# Reshaping a minibinder for a bacterial 4'-phosphopantetheinyl transferase

The target is a bacterial 4'-phosphopantetheinyl transferase.

Target sequence: MTVLPSGGPPSAGSSSRTALPLLIGPTMPDPGDPAWSAWLTDAERAYAAGRRRAAEHLAARRLAKLAALRALDWPGEPPWSDLAVERPGGGRPVLRLGGGLADWCAGQGLGAPGISLTHAAGHAAALAWLAPGEQR

Starting binder, the first reference: DFVVLVIRPRRDVSPASSERARRIAERYARRFARLSPDDPEFRRVLRELLERFDRDPDHPVRVERV

Co-folded model of the target and the binder:
Amino acid sequence: MTVLPSGGPPSAGSSSRTALPLLIGPTMPDPGDPAWSAWLTDAERAYAAGRRRAAEHLAARRLAKLAALRALDWPGEPPWSDLAVERPGGGRPVLRLGGGLADWCAGQGLGAPGISLTHAAGHAAALAWLAPGEQR
Amino acid sequence: DFVVLVIRPRRDVSPASSERARRIAERYARRFARLSPDDPEFRRVLRELLERFDRDPDHPVRVERV
């Protein structure tokens, strides 16, 4: 411990940074509705199209993006093109940030928010939380 | 149309308390995902959650409906 923080805990410990937004809602019934393209990438829509209960997968991803933006306290219109939910190696979903949103997060010492998705019976829920940016 | 809940650790933020808060939040996410927000059971489950904060000042999380 060569250097202790001057006041102890990191200054990034504001209460807004500890929040875990949880969003819950119904799905649109038609997974083929072109309106989904306003919020979701072609890859996300293709993934859902291969699944049973496709609309639930779509809704969960849209809610995850909204939950992540709420955790970030993002001002203004959601930058939908800068958000993508991916499954590396077919594993747990993770959020990837693009372009301007990634830069905005990095400027605050933040990485992509963590997400957790669930869905059942025509409904979906998503939880998000802040994650620190990559350390150097 | 969706419901927004904001869950926070009640006490000092630490890795352990943050992980506990996440596990609790995930448990509620699974419970609520089984219910329509229009279902009376949804309201009952939400009321039960909020009432736990009123009765237990040591409960590990706080929840606010937005």
């Amino acid at each position: 411990m060569t250097v202790l923080p001057s006041g102890g805990p990191p200054s990034a410990g504001s209460s807004s940074r500890t929040a875990l937004p949880l969003l819950i809602g119904p799905t649109m019934p038609d997974p083929g509705d072109p309106a989904w393209s306003a919020w979701l990438t072609d890859a996300e829509r293709a993934y859902a199209a291969g699944r049973r209960r496709a609309a639930e997968h779509l809704a969960a991803r849209r809610l995850a993006k909204l939950a992540a933006l709420r955790a970030l306290d993002w001002p203004g219109e959601p930058p939908w093109s800068d958000l993508a939910v991916e499954r590396p190696g077919g594993g747990r979903p993770v959020l990837r940030l693009g372009g301007g949103l990634a830069d905005w997060c990095a400027g605050q010492g933040l990485g992509a928010p963590g997400i957790s998705l669930t869905h059942a019976a025509g409904h979906a829920a998503a939880l998000a939380w802040l994650a620190p940016g990559e350390q150097r | 149309d969706f419901v927004v809940l904001v869950i926070r650790p009640r006490r000092d933020v630490s890795p352990a308390s943050s992980e506990r808060a996440r596990r609790i939040a995930e448990r509620y996410a699974r419970r609520f995902a089984r219910l329509s927000p229009d279902d009376p059971e949804f309201r009952r489950v939400l009321r039960e959650l909020l009432e736990r904060f009123d009765r237990d000042p040591d409960h590990p999380v706080r929840v606010e409906r937005v």

All structures and binding outcomes here are computed; none is measured.

## Candidate 1

Q: Is changing the binder's leucine 5 to phenylalanine predicted to strengthen or weaken binding?

A: Predicted to weaken it greatly. In the binder's first strand, Leu5 hydrogen-bonds backbone to backbone with target Leu22 and rests against target Leu22 and Ile24. Phenylalanine keeps the bond but loses the Leu22 packing, suggesting that a rigid ring fits poorly here.

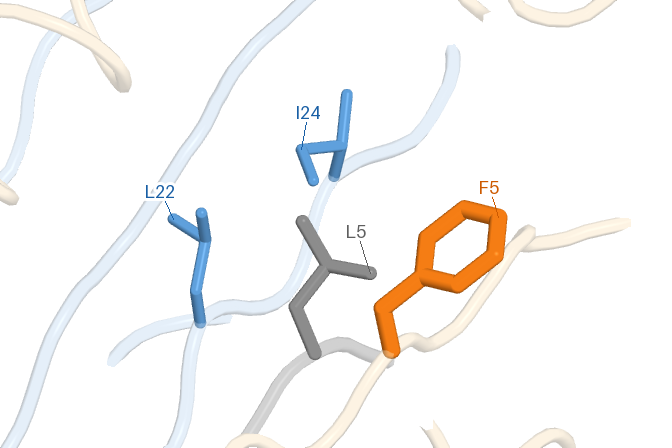
Leucine 5 to phenylalanine beside target Leu22 and Ile24, with the old side chain gray, the new one orange and target residues blue. These views use one predicted model apiece and draw its polar contacts as dashes; the description keeps to bonds found in a majority of the models.

## Candidate 2

Q: Categorise aspartate 1 to methionine with alanine 29 to glutamate: predicted to enhance affinity, reduce it or leave it alone?

A: Strongly affinity-reducing in the prediction. The binder's terminal Asp1 only grazes the target, while Ala29, in its first helix, lies against target Leu22. No reliable complex emerges. Burying a charge against leucine is a plausible cause, though neither change is tested alone.

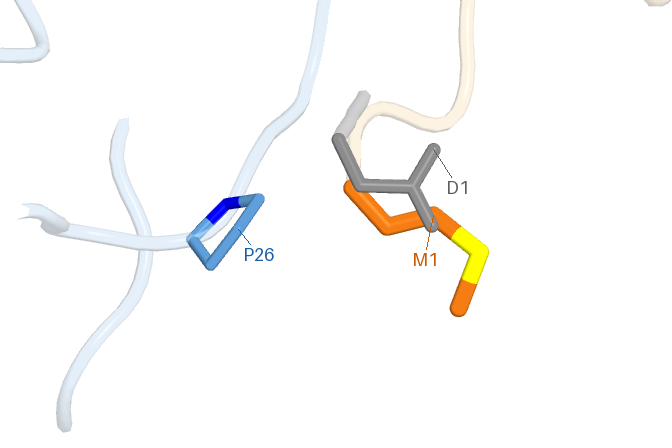
Aspartate 1 to methionine, with target Pro26.

## Candidate 3

Q: If you tried phenylalanine 32 to asparagine, what outcome would you anticipate?

A: A steep decline in predicted binding. Phe32, in the binder's first helix, covers target Ile24. The smaller, polar asparagine hardly reaches it, and binder Leu5 loses that contact too, probably unravelling a hydrophobic cluster.

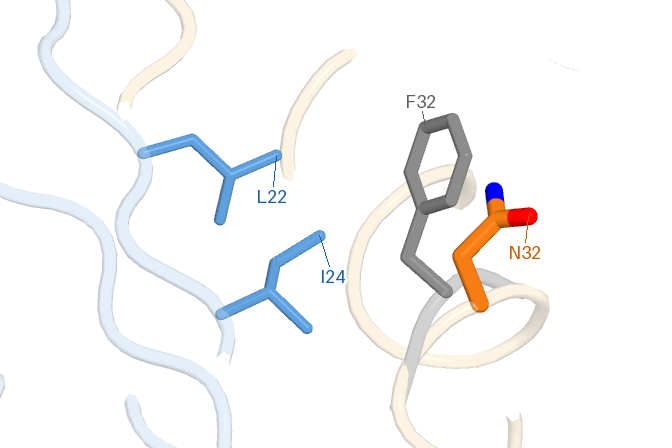
Phenylalanine 32 to asparagine, with target Leu22 and Ile24.

## Candidate 4

Q: How does valine 3 to serine with phenylalanine 32 to leucine compare with the reference in predicted affinity?

A: It falls far short. Ser3 preserves the binder strand's backbone bond to target Ile24, and Leu32 still touches that residue. However, binder Leu5 leaves Ile24 and binder Ser36 loses its hydrogen bond to target His123, despite gains elsewhere. Serine's weaker preference for strands and leucine's smaller surface could both contribute.

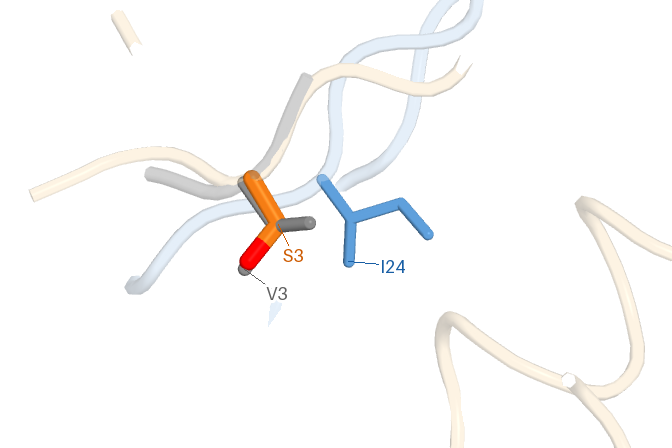
Valine 3 to serine, with target Ile24.

## Candidate 5

Q: Characterise the predicted outcome of phenylalanine 2 to histidine with serine 36 to threonine.

A: Severely impaired binding is predicted. Near the binder's N-terminus, Phe2 meets target Leu23, Leu63 and Leu66; histidine gives up Leu66. In the loop after the first helix, Thr36 stays against target His123 but lacks Ser36's backbone hydrogen bond to it. Either loss may matter.

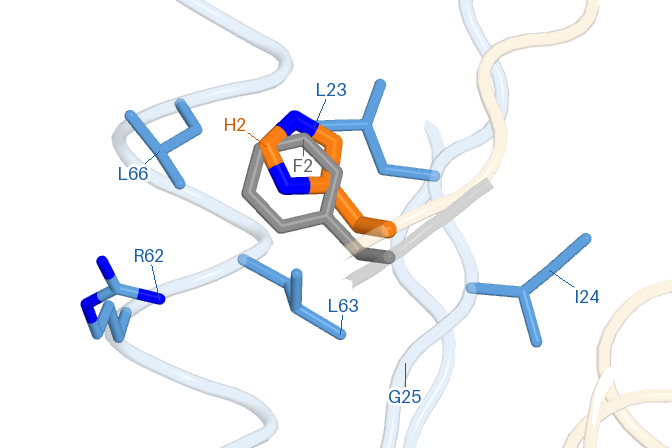
Phenylalanine 2 to histidine, with target residues including Leu23, Leu63 and Leu66.

## Candidate 6

Q: Is serine 18 to tyrosine predicted to strengthen or weaken binding?

A: Neither; predicted binding stays about the same. Ser18, in the binder's first helix, has no lasting contact with the target, whereas tyrosine reaches target Thr18 and Leu20. The added surface brings no clear benefit, and the reference stays.

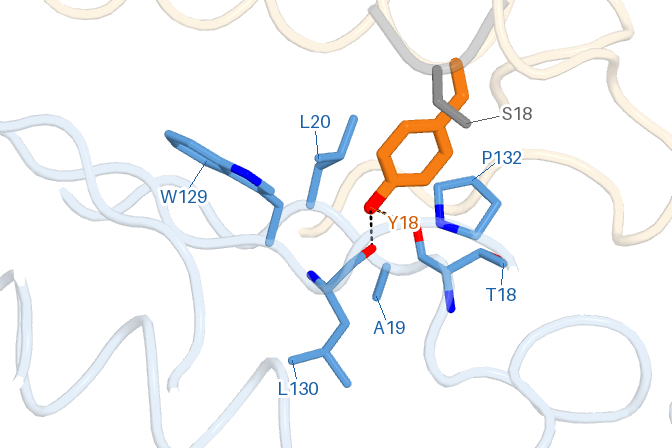
Serine 18 to tyrosine, with target residues including Thr18 and Leu20.

## Candidate 7

Q: Categorise proline 9 to valine by its predicted effect on affinity.

A: Affinity-reducing, as modelled. Pro9 follows the binder's first strand and leans on target Thr18. Valine bonds to that residue's backbone and touches target Leu20, but binder Ser36 loses its bond to target His123. Proline's rigidity may be worth more than the new contacts.

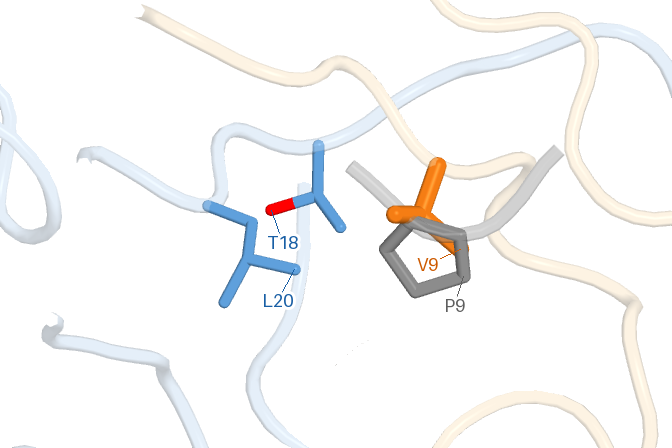
Proline 9 to valine near target Thr18 and Leu20, with the old binder laid onto the new pose.

## Candidate 8

Q: What would you anticipate from glutamate 26 to isoleucine with arginine 30 to lysine?

A: A decline in predicted binding. Both sit in the binder's first helix. Ile26 adds contact with target Leu127 but cannot keep glutamate's hydrogen bond to target Ser116; Lys30 moves closer to target Thr118. Binder Arg8 and Arg62 also end up near target Arg70, so repulsion may compound the lost bond.

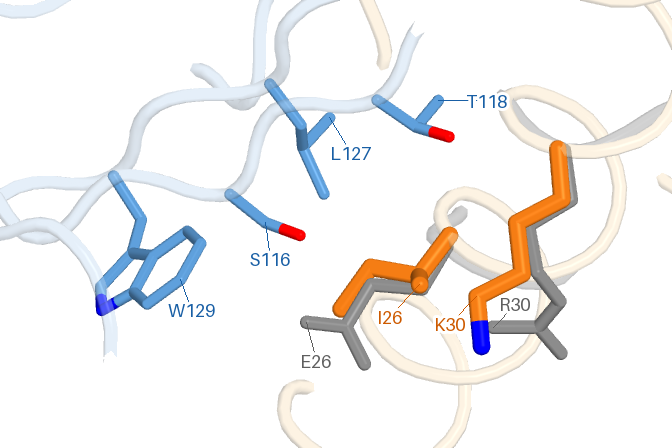
Glutamate 26 to isoleucine and arginine 30 to lysine, with target Ser116, Thr118, Leu127 and Trp129.

## Candidate 9

Q: How does phenylalanine 2 to glutamate with leucine 5 to isoleucine compare with the reference in predicted affinity?

A: It outperforms the reference and takes its place. Binder Glu2 trades some leucine packing for a salt bridge with target Arg62, while still touching target Leu63. Ile5 keeps its backbone bond and packing with target Leu22, though not its contact with Ile24. Charge pairing and isoleucine's preference for strands could each help; both changes carry forward.

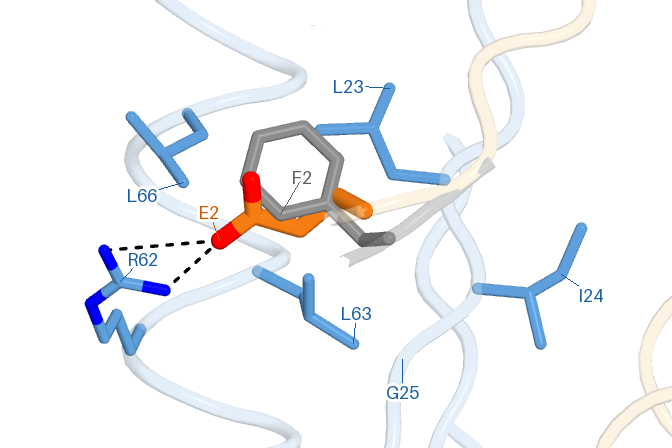
Phenylalanine 2 to glutamate, with target residues including Leu23, Arg62, Leu63 and Leu66.

## Candidate 10

Q: Characterise the predicted outcome of serine 18 to tyrosine on this reference.

A: Improved predicted binding, so Tyr18 is kept in the new reference. Where serine only brushes target Leu20, tyrosine settles against target Thr18 and Leu20 and hydrogen-bonds to the Thr18 backbone. That bond is absent in candidate 6, which may explain why the same change pays off only here.

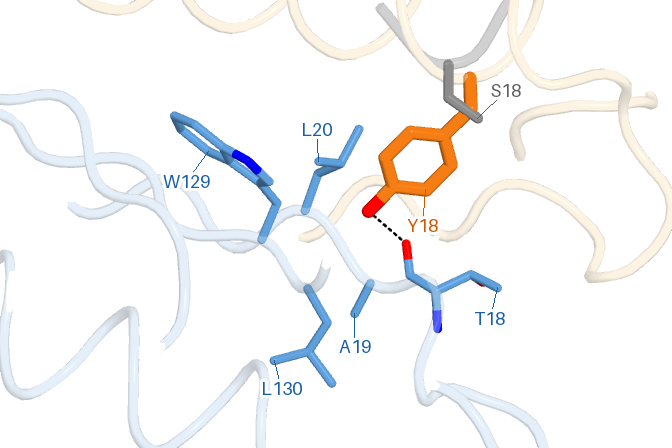
Serine 18 to tyrosine, with target residues including Thr18, Leu20 and Trp129.

## Candidate 11

Q: Is aspartate 1 to glutamine with valine 6 to glutamine predicted to strengthen or weaken binding?

A: Predicted to weaken it. The binder's terminal residue gains only glancing contacts. In its first strand, Val6 rests on target Pro21, which glutamine merely skims, and binder Val3 loses its packing on target Ile24. A flexible polar side chain may support this strand less well.

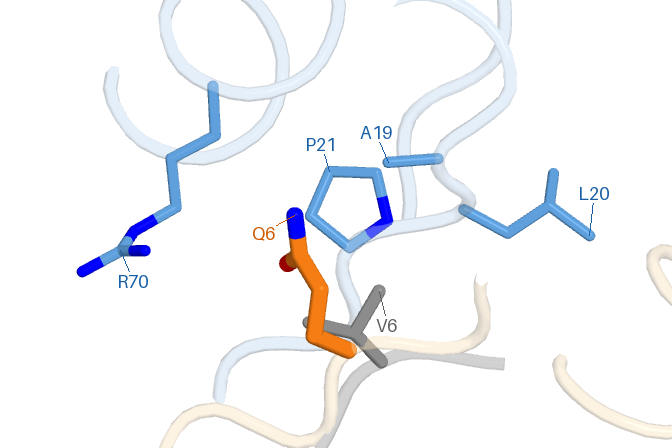
Valine 6 to glutamine, with target Ala19, Leu20, Pro21 and Arg70.

## Candidate 12

Q: Categorise arginine 34 to glycine by its predicted effect on affinity.

A: Affinity-neutral in the prediction, so the reference stays. Late in the binder's first helix, either residue makes only faint contact with target Ala120 and Ala121. The arginine side chain apparently contributes little.

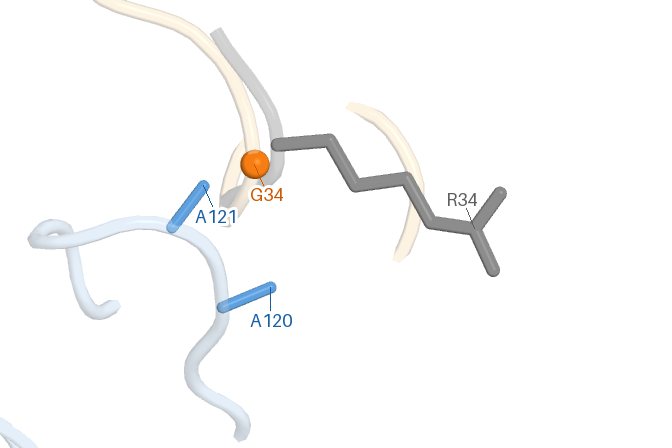
Arginine 34 to glycine, with target Ala120 and Ala121.

## Candidate 13

Q: If you tried alanine 21 to asparagine with phenylalanine 32 to aspartate, what would you anticipate?

A: A sharp decline in predicted binding. In the binder's first helix, Ala21 scarcely meets target Leu20, but Phe32 covers target Leu22 and Ile24. The variant has no dependable bound structure. A charge on that hydrophobic patch is the likelier culprit, consistent with candidate 3, although Asn21 may contribute.

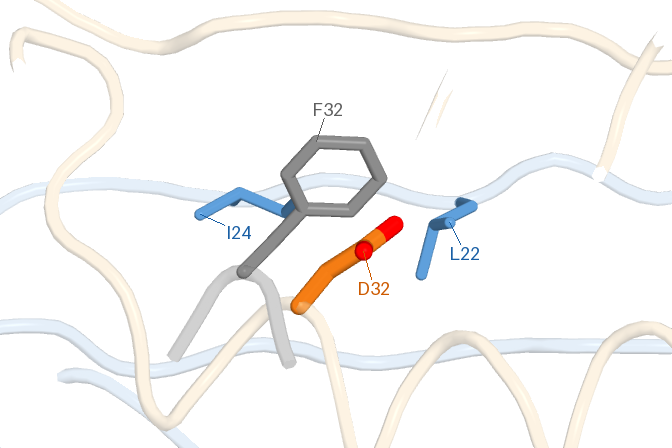
Phenylalanine 32 to aspartate, with target Leu22 and Ile24.

## Candidate 14

Q: How does glutamate 2 to arginine with glutamate 26 to proline compare with the reference in predicted affinity?

A: It falls far short. Binder Glu2 pairs with target Arg62, and Glu26 bonds to target Ser116; without them, the binder's placement is uncertain. Arginine could repel its former partner, and proline could disrupt the helix, but their effects cannot be separated.

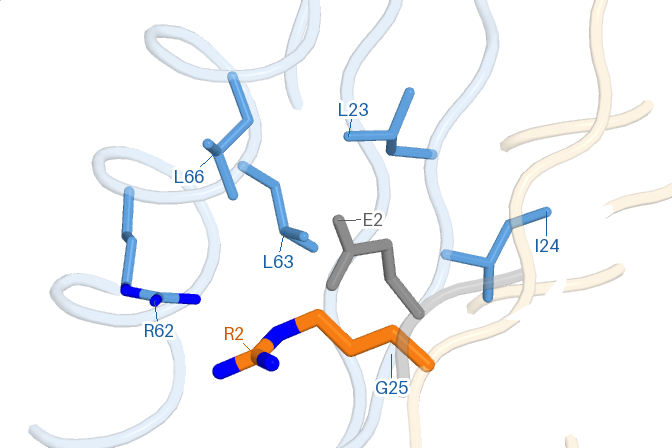
Glutamate 2 to arginine, with target residues including Leu23, Arg62 and Leu63.

## Candidate 15

Q: Characterise the predicted outcome of alanine 29 to serine with alanine 33 to tyrosine.

A: Predicted binding is heavily impaired. On the binder's first helix, Ser29 presses on target Leu22, which alanine only grazes in this reference. Tyr33 keeps alanine's contact with target His119 but swaps Thr118 for Ala120. Binder Val3, Val6 and Arg8 all lose packing, as though added bulk shifts the binder.

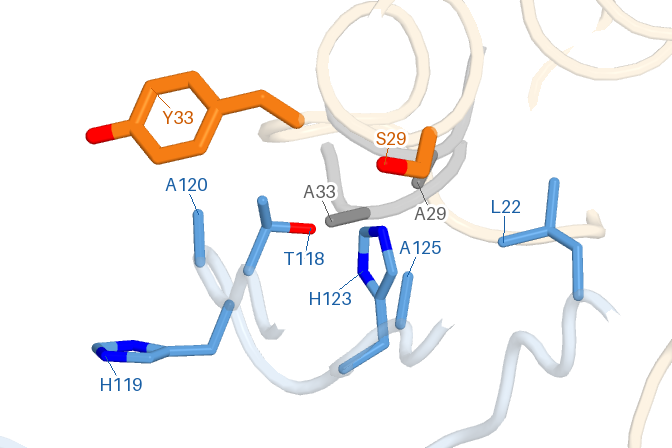
Alanine 33 to tyrosine and alanine 29 to serine, with target residues including Leu22, Thr118, His119 and Ala120.

## Candidate 16

Q: Is alanine 21 to methionine with serine 36 to tyrosine predicted to strengthen or weaken binding?

A: Predicted to weaken it. Like alanine, the binder's helical Met21 hardly touches target Leu20. In the loop, Tyr36 sits more firmly against target His123 than serine does, but binder Val3, Val6 and Arg8 lose packing. The local gain may cost fit along the strand.

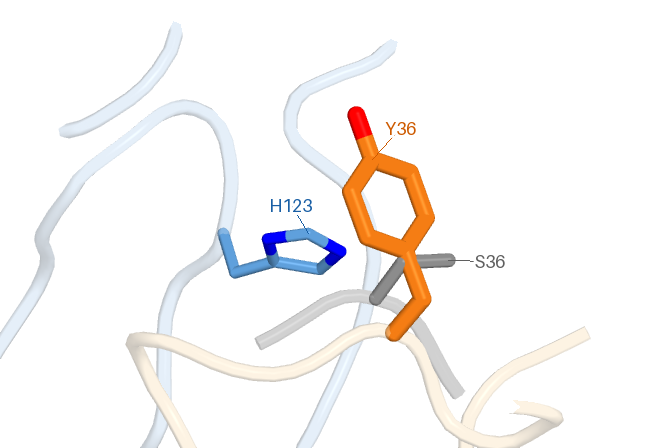
Serine 36 to tyrosine, with target His123.

## Candidate 17

Q: Categorise arginine 22 to histidine by its predicted effect on affinity.

A: Strongly affinity-reducing, as computed. Both residues reach from the binder's first helix to target Leu20 and Trp129, so these contacts do not explain the drop. Binder Tyr18 does lose its hydrogen bond, and Val4 leaves target Arg70. Arginine may also offer a better cation–π interaction with the tryptophan.

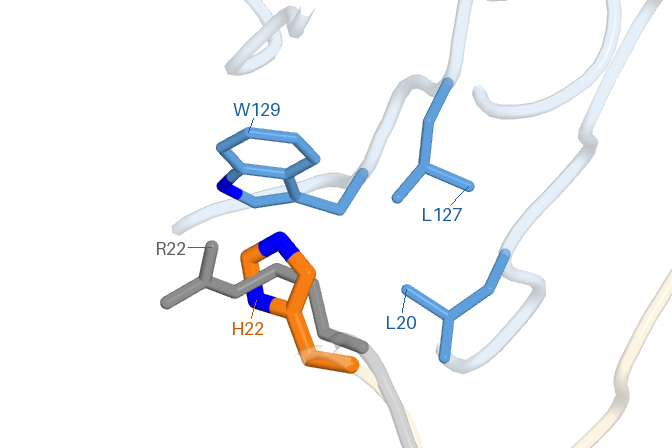
Arginine 22 to histidine, with target Leu20, Leu127 and Trp129.

## Candidate 18

Q: What would you anticipate from alanine 33 to phenylalanine?

A: A large decline in predicted binding. Like tyrosine at this helix position, phenylalanine leaves target Thr118 for Ala120 while retaining His119, and binder Val3, Val6 and Arg8 again lose packing. Here the ring is the only change, suggesting that the site has too little room for it.

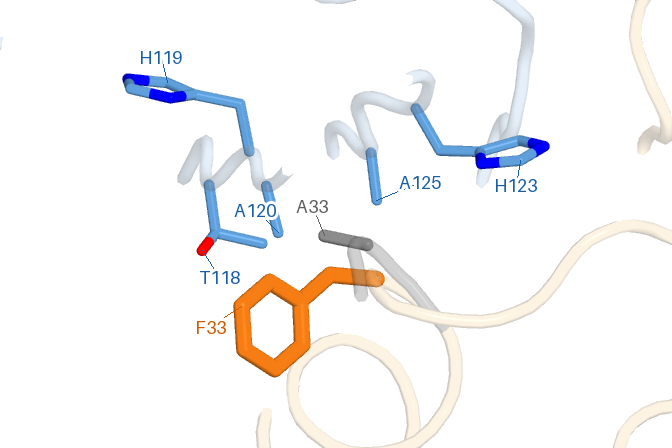
Alanine 33 to phenylalanine, with target residues including Thr118, His119 and Ala120.

## The final design

Candidate 10 is the best overall, carrying phenylalanine 2 to glutamate, leucine 5 to isoleucine and serine 18 to tyrosine. It is predicted to bind far better than the starting design, with a confidently modelled interface.

Final sequence: DEVVIVIRPRRDVSPASYERARRIAERYARRFARLSPDDPEFRRVLRELLERFDRDPDHPVRVERV

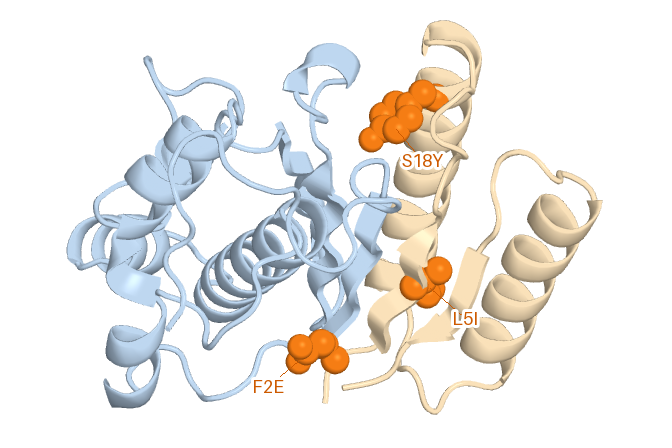
The final complex, with the target pale blue, the binder pale orange and side chains that differ from the start as orange spheres.

## What this target wants from a binder

The predictions favor a strand whose positions 3, 5 and 7 bond to the backbone of target Ile24, Leu22 and Leu20. It does best with branched aliphatic side chains, followed by Pro9. Glutamate at binder position 2, facing target Arg62, is favored together with Ile5.

Along the binder's helix, they favor Tyr18 where it can bond to target Thr18, Arg22 against target Trp129, and Glu26 bonded to target Ser116. Binder Phe32 covers target Leu22 and Ile24, flanked by small alanines at 29 and 33, while position 34 tolerates losing its side chain.

The clearest things to avoid are aromatic rings at binder positions 5 and 33, polar residues at 32, histidine at 22 and valine at 9. Paired changes also caution against a positive charge at 2 or a negative one at 29. Extra contacts alone do not ensure better predicted binding, especially when they come at the expense of the strand's fit.